Client: The target is a DUF1798 family protein from Bacillaceae: MDKSFILEQTKKLIEYNHRADEIFEQVKAEGKERDFYSEVKPFADDVHLLAREWAEAVKSWMKVESLSYLYPLQVDQAADNISNVAIQAFYPKTSLSRFKSHVQSVEFTLQNILREAERKLK

The starting nanobody is: QVQLVETGGGLVQPGGSLRLSCTASGFKSRILYTTWYRQAPGKQRELVAVIFLNIDITNYTDSVRGRFTISRDNTKNMVYLQMNSLKPEDTAVYYCNVFGSDSWGQGTQVTVSS

Predicted starting complex, target first:
């Protein structure tokens, strides 16, 4: 299992999660939807592809190592949530409180996996 | 090997309605979204509508907003396009597509003519 790959992909997903949060702040302030082809689709597709590959890699890693406070269901939920967050960010009628809650939940899981990857590489 | 089947097209008078159906099969992962496109003779294929299947978000091109509704039948791999107040400008072959598919179905012809 390539733990360096998991480390890099987890960092990239954290960046995507932060970008989604930033996008939502702008979209909510402007009150206007963004163009699907030029803005939503490229970001949503990139996030979803990475999240899917990442989730499979982490679950394979969990089969051979015990990770503290982490279960495969949480990995799948984080991948689903970040994929949804990446879309919801572009739509001003998305609930602010639910969006922020999902961003925070994703952040928590990603940061835990990041810490475990950093520890186990050493 | 995603396979897409579009149905529900036909001939209708201006002001009429049609409901298109999209069935997708052969995919190996969760479908993030389904889109409807249309292509009129001599024109490029253009987006009509999109539905994001795991969240309550739909979007439309401006020319159909308020007249067309994209929806999903829960628990089925079916997505619908309800087309109301049809205009001659809506005449086209309609195609659906899904995330990750590079292939297209045969489409379904919609003709709006008196």
């Amino acid at each position: 299992m390539d733990k360096s790959f998991i480390l890099e992909q987890t960092k990239k997903l954290i960046e995507y999660n932060h970008r989604a949060d930033e996008i939502f702040e702008q979209v909510k302030a402007e009150g206007k939807e963004r163009d699907f082809y030029s803005e939503v689709k490229p970001f949503a597709d990139d996030v979803h592809l990475l999240a899917r590959e990442w989730a499979e890699a982490v679950k394979s890693w969990m089969k051979v190592e015990s990770l503290s406070y982490l279960y495969p269901l949480q990995v799948d939920q984080a991948a689903d949530n970040i994929s949804n967050v990446a879309i919801q960010a572009f739509y001003p009628k998305t609930s602010l409180s639910r969006f922020k809650s999902h961003v925070q939940s994703v952040e928590f899981t990603l940061q835990n996996i990041l810490r475990e990857a950093e520890r186990k590489l050493k | 090997q995603v396979q897409l089947v579009e149905t529900g097209g036909g001939l209708v008078q201006p002001g009429g309605s049609l409901r298109l159906s999209c069935t997708a099969s052969g995919f190996k992962s969760r479908i993030l979204y389904t889109t409807w496109y249309r292509q009129a003779p001599g024109k490029q294929r253009e987006l009509v509508a999109v539905i994001f299947l795991n969240i309550d978000i739909t979007n439309y091109t401006d020319s159909v907003r308020g007249r067309f509704t994209i929806s999903r039948d829960n628990t089925k791999n079916m997505v619908y396009l309800q087309m109301n107040s049809l205009k001659p400008e809506d005449t086209a072959v309609y195609y659906c597509n899904v995330f990750g598919s590079d292939s297209w179905g045969q489409g379904t012809q919609v003709t709006v003519s008196s």

Consultant: Every structure and outcome here is a computed prediction, untested by experiment.

Client: Numbering each chain sequentially, the first round changes the binder's isoleucine 55 to asparagine and isoleucine 57 to leucine. What happens?

Consultant: In CDR2, Ile55 rests against the target's Asn84, Ile87 and Gln88, and Ile57 against Gln88 and Tyr91. The pair is predicted to impair binding severely. No reliable pose emerges, perhaps because polar asparagine replaces a nonpolar contact, though either mutation could be responsible.

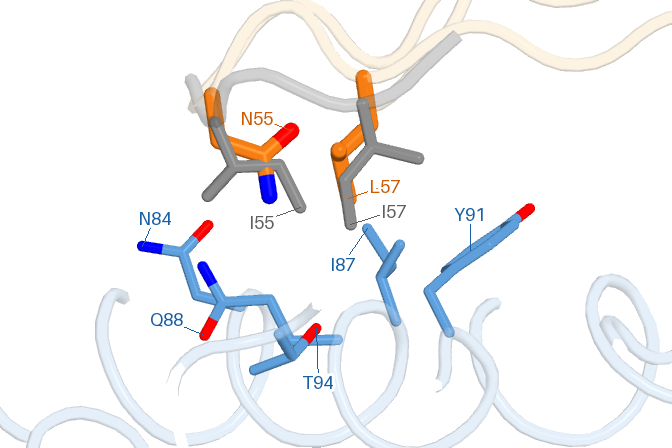
Isoleucine 55 to asparagine and isoleucine 57 to leucine near target Asn84, Ile87, Gln88 and Tyr91, with old side chains gray, new ones orange and target residues blue. In every panel, a dashed line is a polar contact in that particular model; some don't hold up in repeat predictions, and the text doesn't count them.

Client: What about phenylalanine 52 to tyrosine? This CDR2 ring touches the target's Phe36, Ile87 and Tyr91.

Consultant: Predicted affinity is lower. Tyrosine keeps Phe36 and Ile87 but loses Tyr91, suggesting that the added hydroxyl fits this hydrophobic patch poorly.

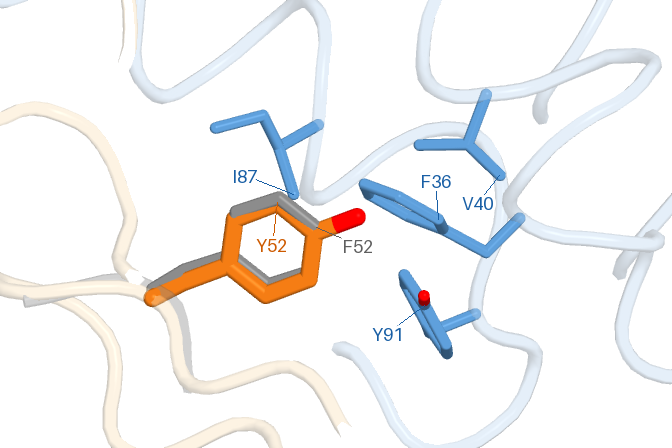
Phenylalanine 52 to tyrosine near target Phe36, Ile87 and Tyr91.

Client: Next come threonine 35 to tryptophan and isoleucine 55 to asparagine. Thr35, in CDR1, meets the target's Phe36.

Consultant: The modelled interface deteriorates sharply. Trp35 reaches target Phe36, Tyr37 and Lys41, while Asn55 loses Ile87 and only grazes Asn84 and Gln88. Added bulk or lost nonpolar packing could explain it.

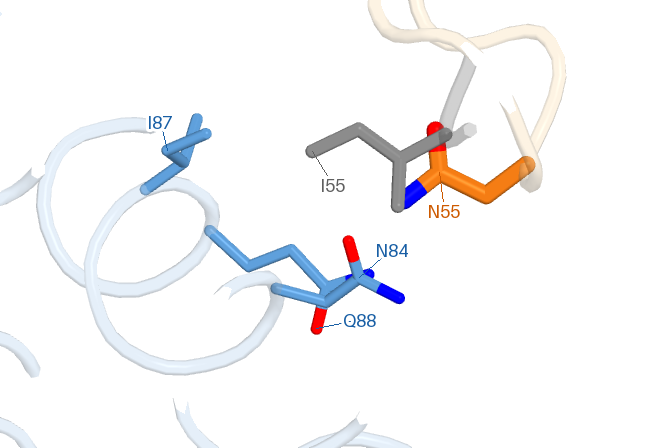
Isoleucine 55 to asparagine near target Asn84, Ile87 and Gln88.

Client: And phenylalanine 52 to leucine, at that hydrophobic patch?

Consultant: It is expected to reduce affinity. Leucine keeps target Ile87 and Tyr91 but loses Phe36, and the binder's Ile55 and Ile57 shed contacts too. New hydrogen bonds from Ser29 to target His48 and Asn54 to target Asn84 apparently cannot replace the ring.

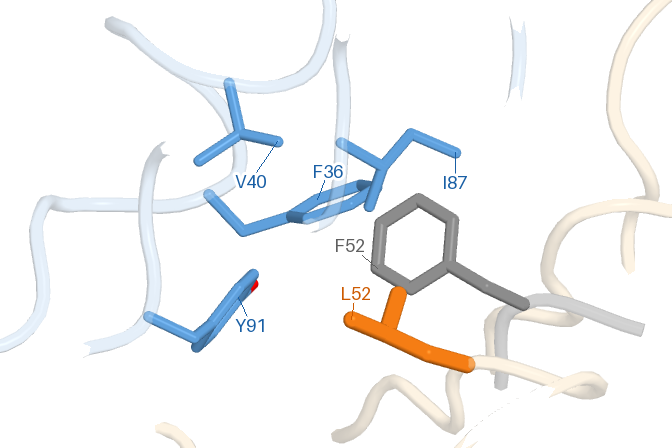
Phenylalanine 52 to leucine near target Phe36, Ile87 and Tyr91.

Client: How about arginine 30 to histidine with isoleucine 55 to valine? Arg30, in CDR1, forms a salt bridge with the target's Asp80.

Consultant: The pair is predicted to improve binding and becomes the best design so far. Val55 retains all three of isoleucine's partners, but His30 merely brushes target His48, and both the salt bridge and Ser29's hydrogen bond to target Arg52 disappear. These contacts don't explain the gain.

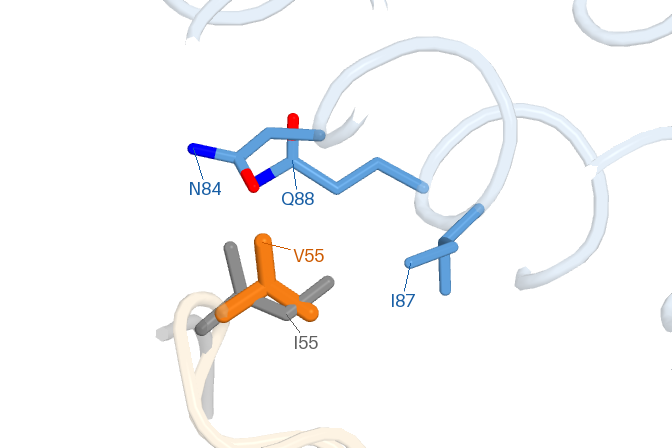
Isoleucine 55 to valine near target Asn84, Ile87 and Gln88.

Client: From that design, what of serine 29 to aspartate and asparagine 59 to glycine? Ser29 now hardly reaches the target's Arg52, and Asn59, in CDR2, lies against its Tyr91.

Consultant: Predicted affinity is about the same, so neither is kept. Asp29 forms a salt bridge with Arg52 and the binder's Phe99 gains target Leu49, while Gly59 makes no lasting contact. Gains and losses may cancel.

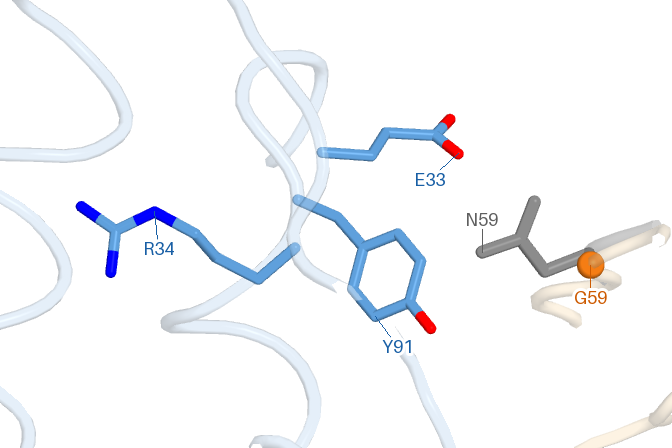
Asparagine 59 to glycine near target Glu33, Arg34 and Tyr91.

Client: Then asparagine 59 to leucine with phenylalanine 99 to leucine? Asn59 contacts the target's Tyr91, and Phe99, in CDR3, its Asp45 and His48.

Consultant: Together they are predicted to diminish binding. Leu99 keeps both partners, but Leu59 shifts to target Phe36 and the binder's Phe52 also loses Tyr91. Reduced packing around Tyr91 or the missing ring at 99 may be the cost.

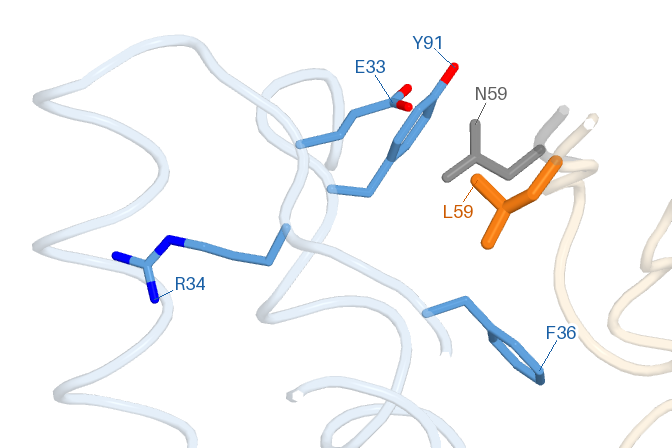
Asparagine 59 to leucine near target Phe36 and Tyr91.

Client: What follows from valine 50 to threonine and asparagine 54 to isoleucine? In CDR2, Val50 touches the target's Phe36 and Asn54 skims its Asn84.

Consultant: Predicted affinity is far lower, and the binder has no dependable placement. A hydroxyl beside Phe36 may be unfavorable, or isoleucine may distort the loop.

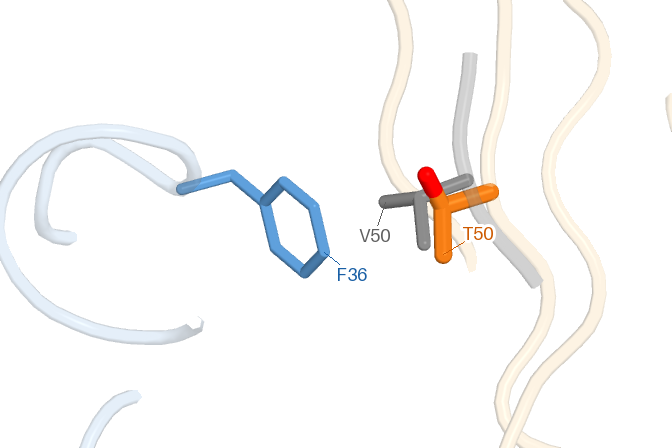
Valine 50 to threonine near target Phe36.

Client: And tyrosine 33 to leucine with asparagine 54 to phenylalanine? Tyr33, in CDR1, lies against the target's Phe36, Lys41 and Asp45 and hydrogen-bonds to Asp45, while Asn54 has little contact.

Consultant: A large drop in affinity is expected. The pose becomes uncertain. Leucine offers neither ring nor hydroxyl, although bulk at 54 could also matter.

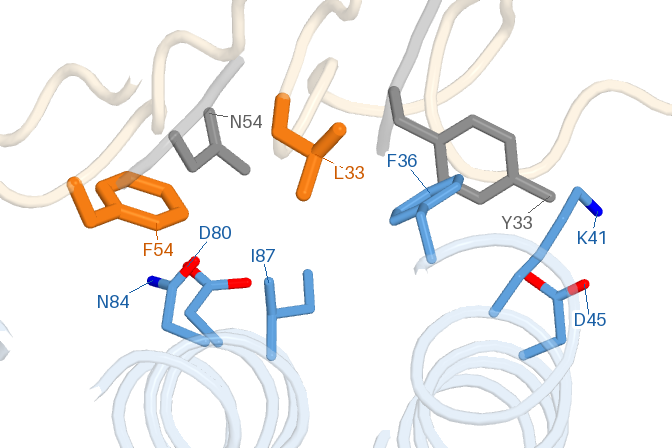
Tyrosine 33 to leucine and asparagine 54 to phenylalanine near target Phe36, Asp45 and Asn84.

Client: What about tyrosine 33 to phenylalanine and valine 50 to tyrosine? Both original residues touch the target's Phe36.

Consultant: The modelled interface deteriorates badly, leaving no convincing pose. Phe33 lacks the hydroxyl for target Asp45, and Tyr50 may crowd Phe36, but the effects cannot be separated.

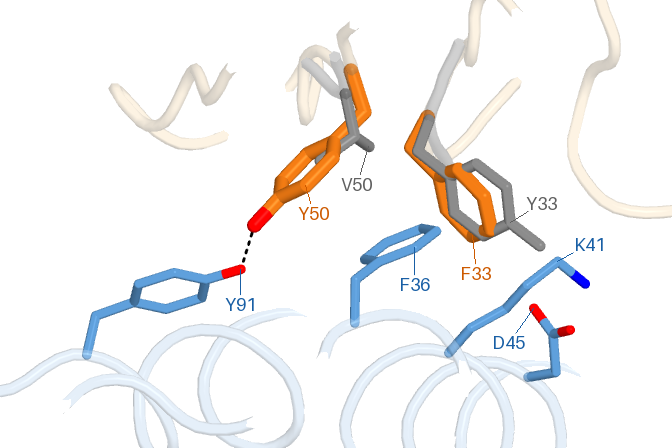
Tyrosine 33 to phenylalanine and valine 50 to tyrosine near target Phe36 and Asp45.

Client: Next are phenylalanine 52 to glutamine and valine 55 to serine. Phe52 here contacts the target's Phe36, Val40, Ile87 and Tyr91, and Val55 its Asn84, Ile87 and Gln88.

Consultant: These are predicted to impair binding greatly. No trustworthy complex forms, plausibly because two polar side chains cover the surface around Ile87 poorly.

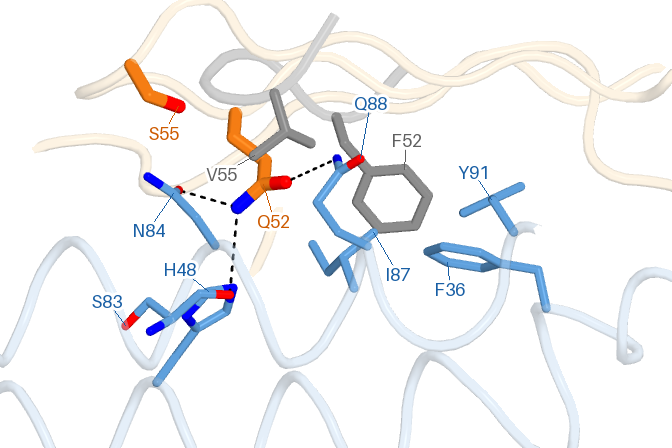
Phenylalanine 52 to glutamine and valine 55 to serine near target Phe36, Ile87 and Gln88.

Client: And tyrosine 33 to asparagine with phenylalanine 99 to arginine? Both rings border the target's Asp45.

Consultant: Predicted affinity falls steeply. The binding mode is unresolved. Arginine could in principle pair with Asp45, but losing two aromatic surfaces probably outweighs that.

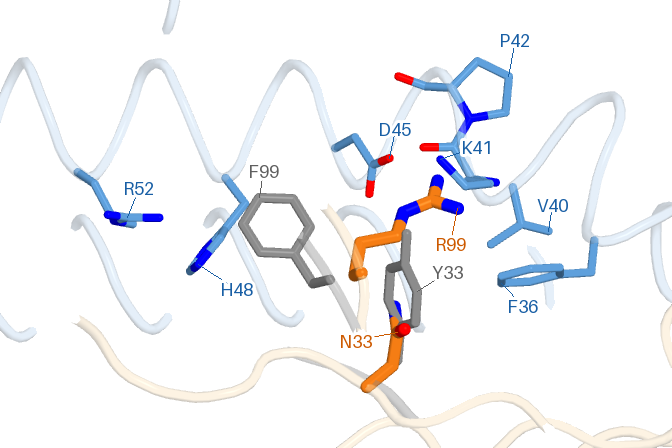
Tyrosine 33 to asparagine and phenylalanine 99 to arginine, overlaid on the earlier design's pose near target Phe36, Asp45 and His48.

Client: How do phenylalanine 52 to tyrosine and isoleucine 57 to tyrosine fare? Both original residues touch the target's Tyr91.

Consultant: They are expected to reduce affinity substantially. Both tyrosines settle on target Phe36 and Ile87, away from Tyr91, and the binder's Asn59 also reaches Phe36. In CDR1, Leu32 loses target Ala44 and Ile87, and Tyr33 loses Phe36, which suggests crowding.

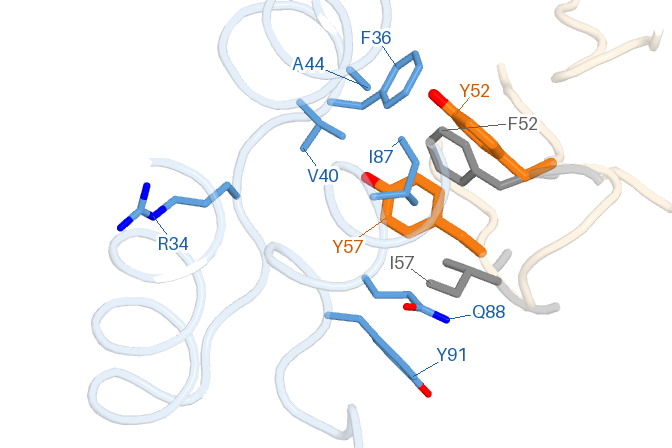
Phenylalanine 52 to tyrosine and isoleucine 57 to tyrosine near target Phe36, Ile87 and Tyr91.

Client: What does serine 29 to aspartate do alone, given serine's faint contact with the target's Arg52?

Consultant: Predicted binding is essentially unchanged, and it is not kept. Phe99 again gains target Leu49, but Asp29 has no stable partner, so its earlier salt bridge looks unreliable.

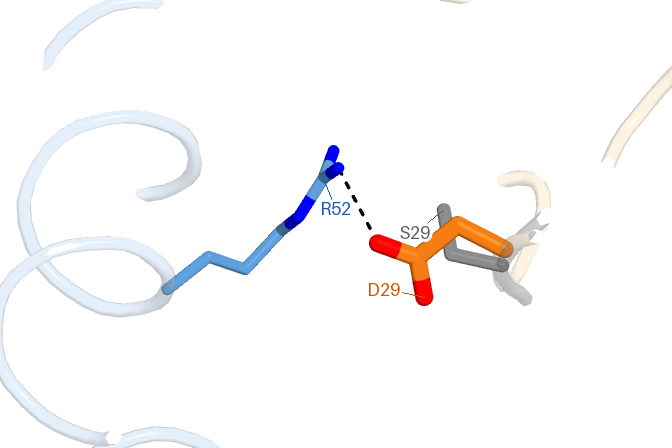
Serine 29 to aspartate near target Arg52.

Client: And phenylalanine 99 to tryptophan, where the ring meets the target's Asp45 and His48?

Consultant: This is predicted to boost binding and becomes the best design so far. Trp99 stays against His48 and hydrogen-bonds to Asp45, probably because indole combines a broad ring with an NH donor. Elsewhere, His30 gains hydrogen bonds to target Arg52 and, through a backbone contact, His48, while Asn59 gains one to target Tyr91.

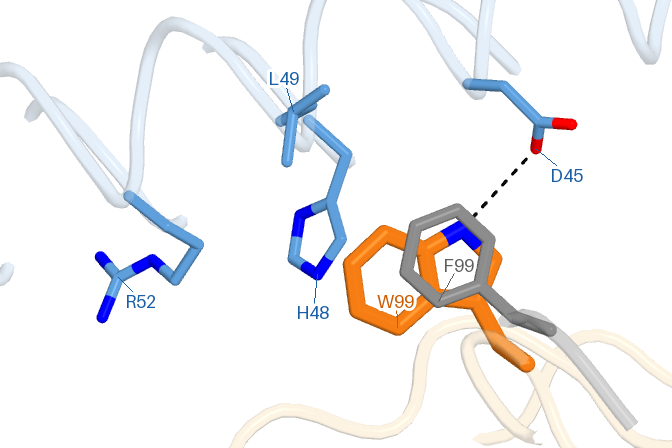
Phenylalanine 99 to tryptophan near target Asp45, His48 and Leu49.

Client: With Trp99 in place, what about isoleucine 57 to alanine and asparagine 59 to threonine? Ile57 touches the target's Gln88 and Tyr91, and Asn59 hydrogen-bonds to Tyr91.

Consultant: Predicted affinity holds about level, and neither is adopted. Ala57 keeps only Tyr91, and Thr59 preserves the hydrogen bond. Val55 picks up target Ile87 while His30 loses its bond to target Arg52. This edge seems to tolerate smaller side chains.

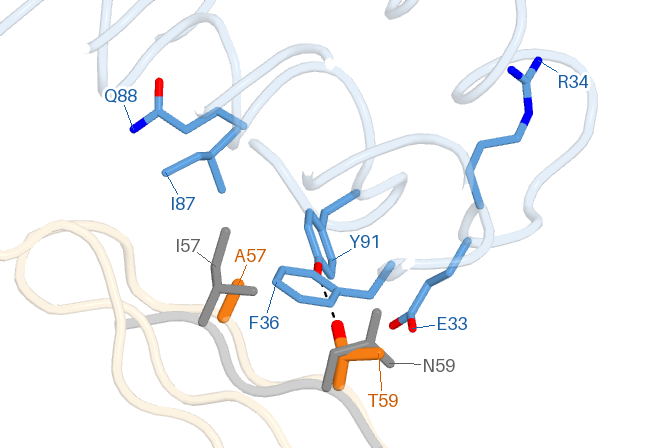
Isoleucine 57 to alanine and asparagine 59 to threonine near target Gln88 and Tyr91.

Client: What about phenylalanine 52 to lysine? The ring currently sits against the target's Phe36 and Ile87.

Consultant: It is predicted to diminish binding drastically. No credible pose remains, probably because a charge is costly to bury among hydrophobic residues.

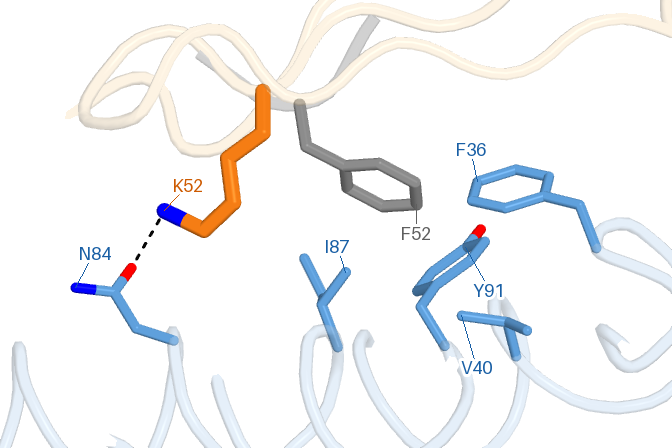
Phenylalanine 52 to lysine near target Phe36 and Ile87.

Client: And lysine 28 to isoleucine with isoleucine 31 to proline? Neither CDR1 residue touches the target consistently.

Consultant: The modelled interface improves, and both are kept. Neither new residue makes a lasting contact, so direct interactions don't explain it. Proline might stiffen the loop, but neither mutation is tested alone.

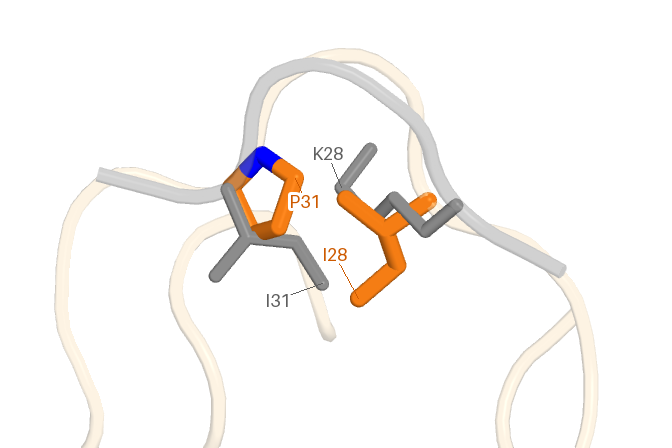
Lysine 28 to isoleucine and isoleucine 31 to proline, with no target residue near enough to draw.

Client: Which design is best overall?

Consultant: The one carrying Ile28, His30, Pro31, Val55 and Trp99, with a confidently modelled interface and much higher predicted affinity than the start: QVQLVETGGGLVQPGGSLRLSCTASGFISHPLYTTWYRQAPGKQRELVAVIFLNVDITNYTDSVRGRFTISRDNTKNMVYLQMNSLKPEDTAVYYCNVWGSDSWGQGTQVTVSS

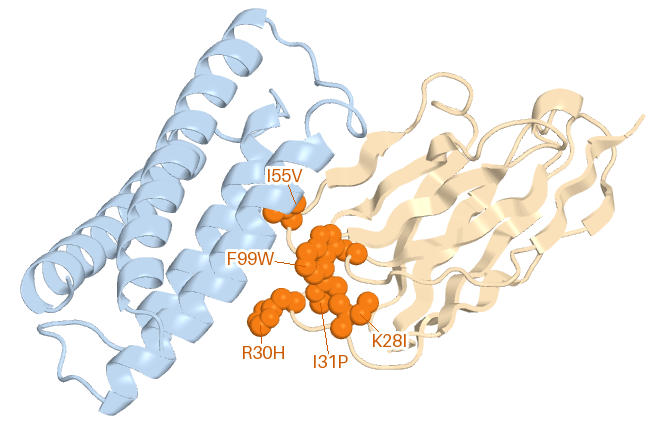
The final complex, with the target pale blue, the binder pale orange and side chains that differ from the start as orange spheres.

Client: What does this target want from a binder?

Consultant: The predictions favor nonpolar cover for the target's Phe36, Ile87 and Tyr91. Binder Phe52 is central, outperforming tyrosine, leucine and lysine, and Leu32, Thr35, framework Leu47 and Val50 pack around the same area. A branched nonpolar residue seems to suit 55, against target Asn84 and Gln88, while 57 and 59 can be smaller.

Beside the target's Asp45, they favor aromatic hydrogen-bond donors: Trp99, which also touches His48 and Leu49, and probably Tyr33, though it is only replaced in paired mutations. His30 adds hydrogen bonds to target His48 and Arg52, whereas salt bridges to Asp80 or Arg52 appear dispensable.

They argue against polarity or charge at 52 and, less certainly because those mutations come in pairs, against polar residues at 50 or 55, large rings at 35, 50 or 57, and hydrophobic replacements for Asn54.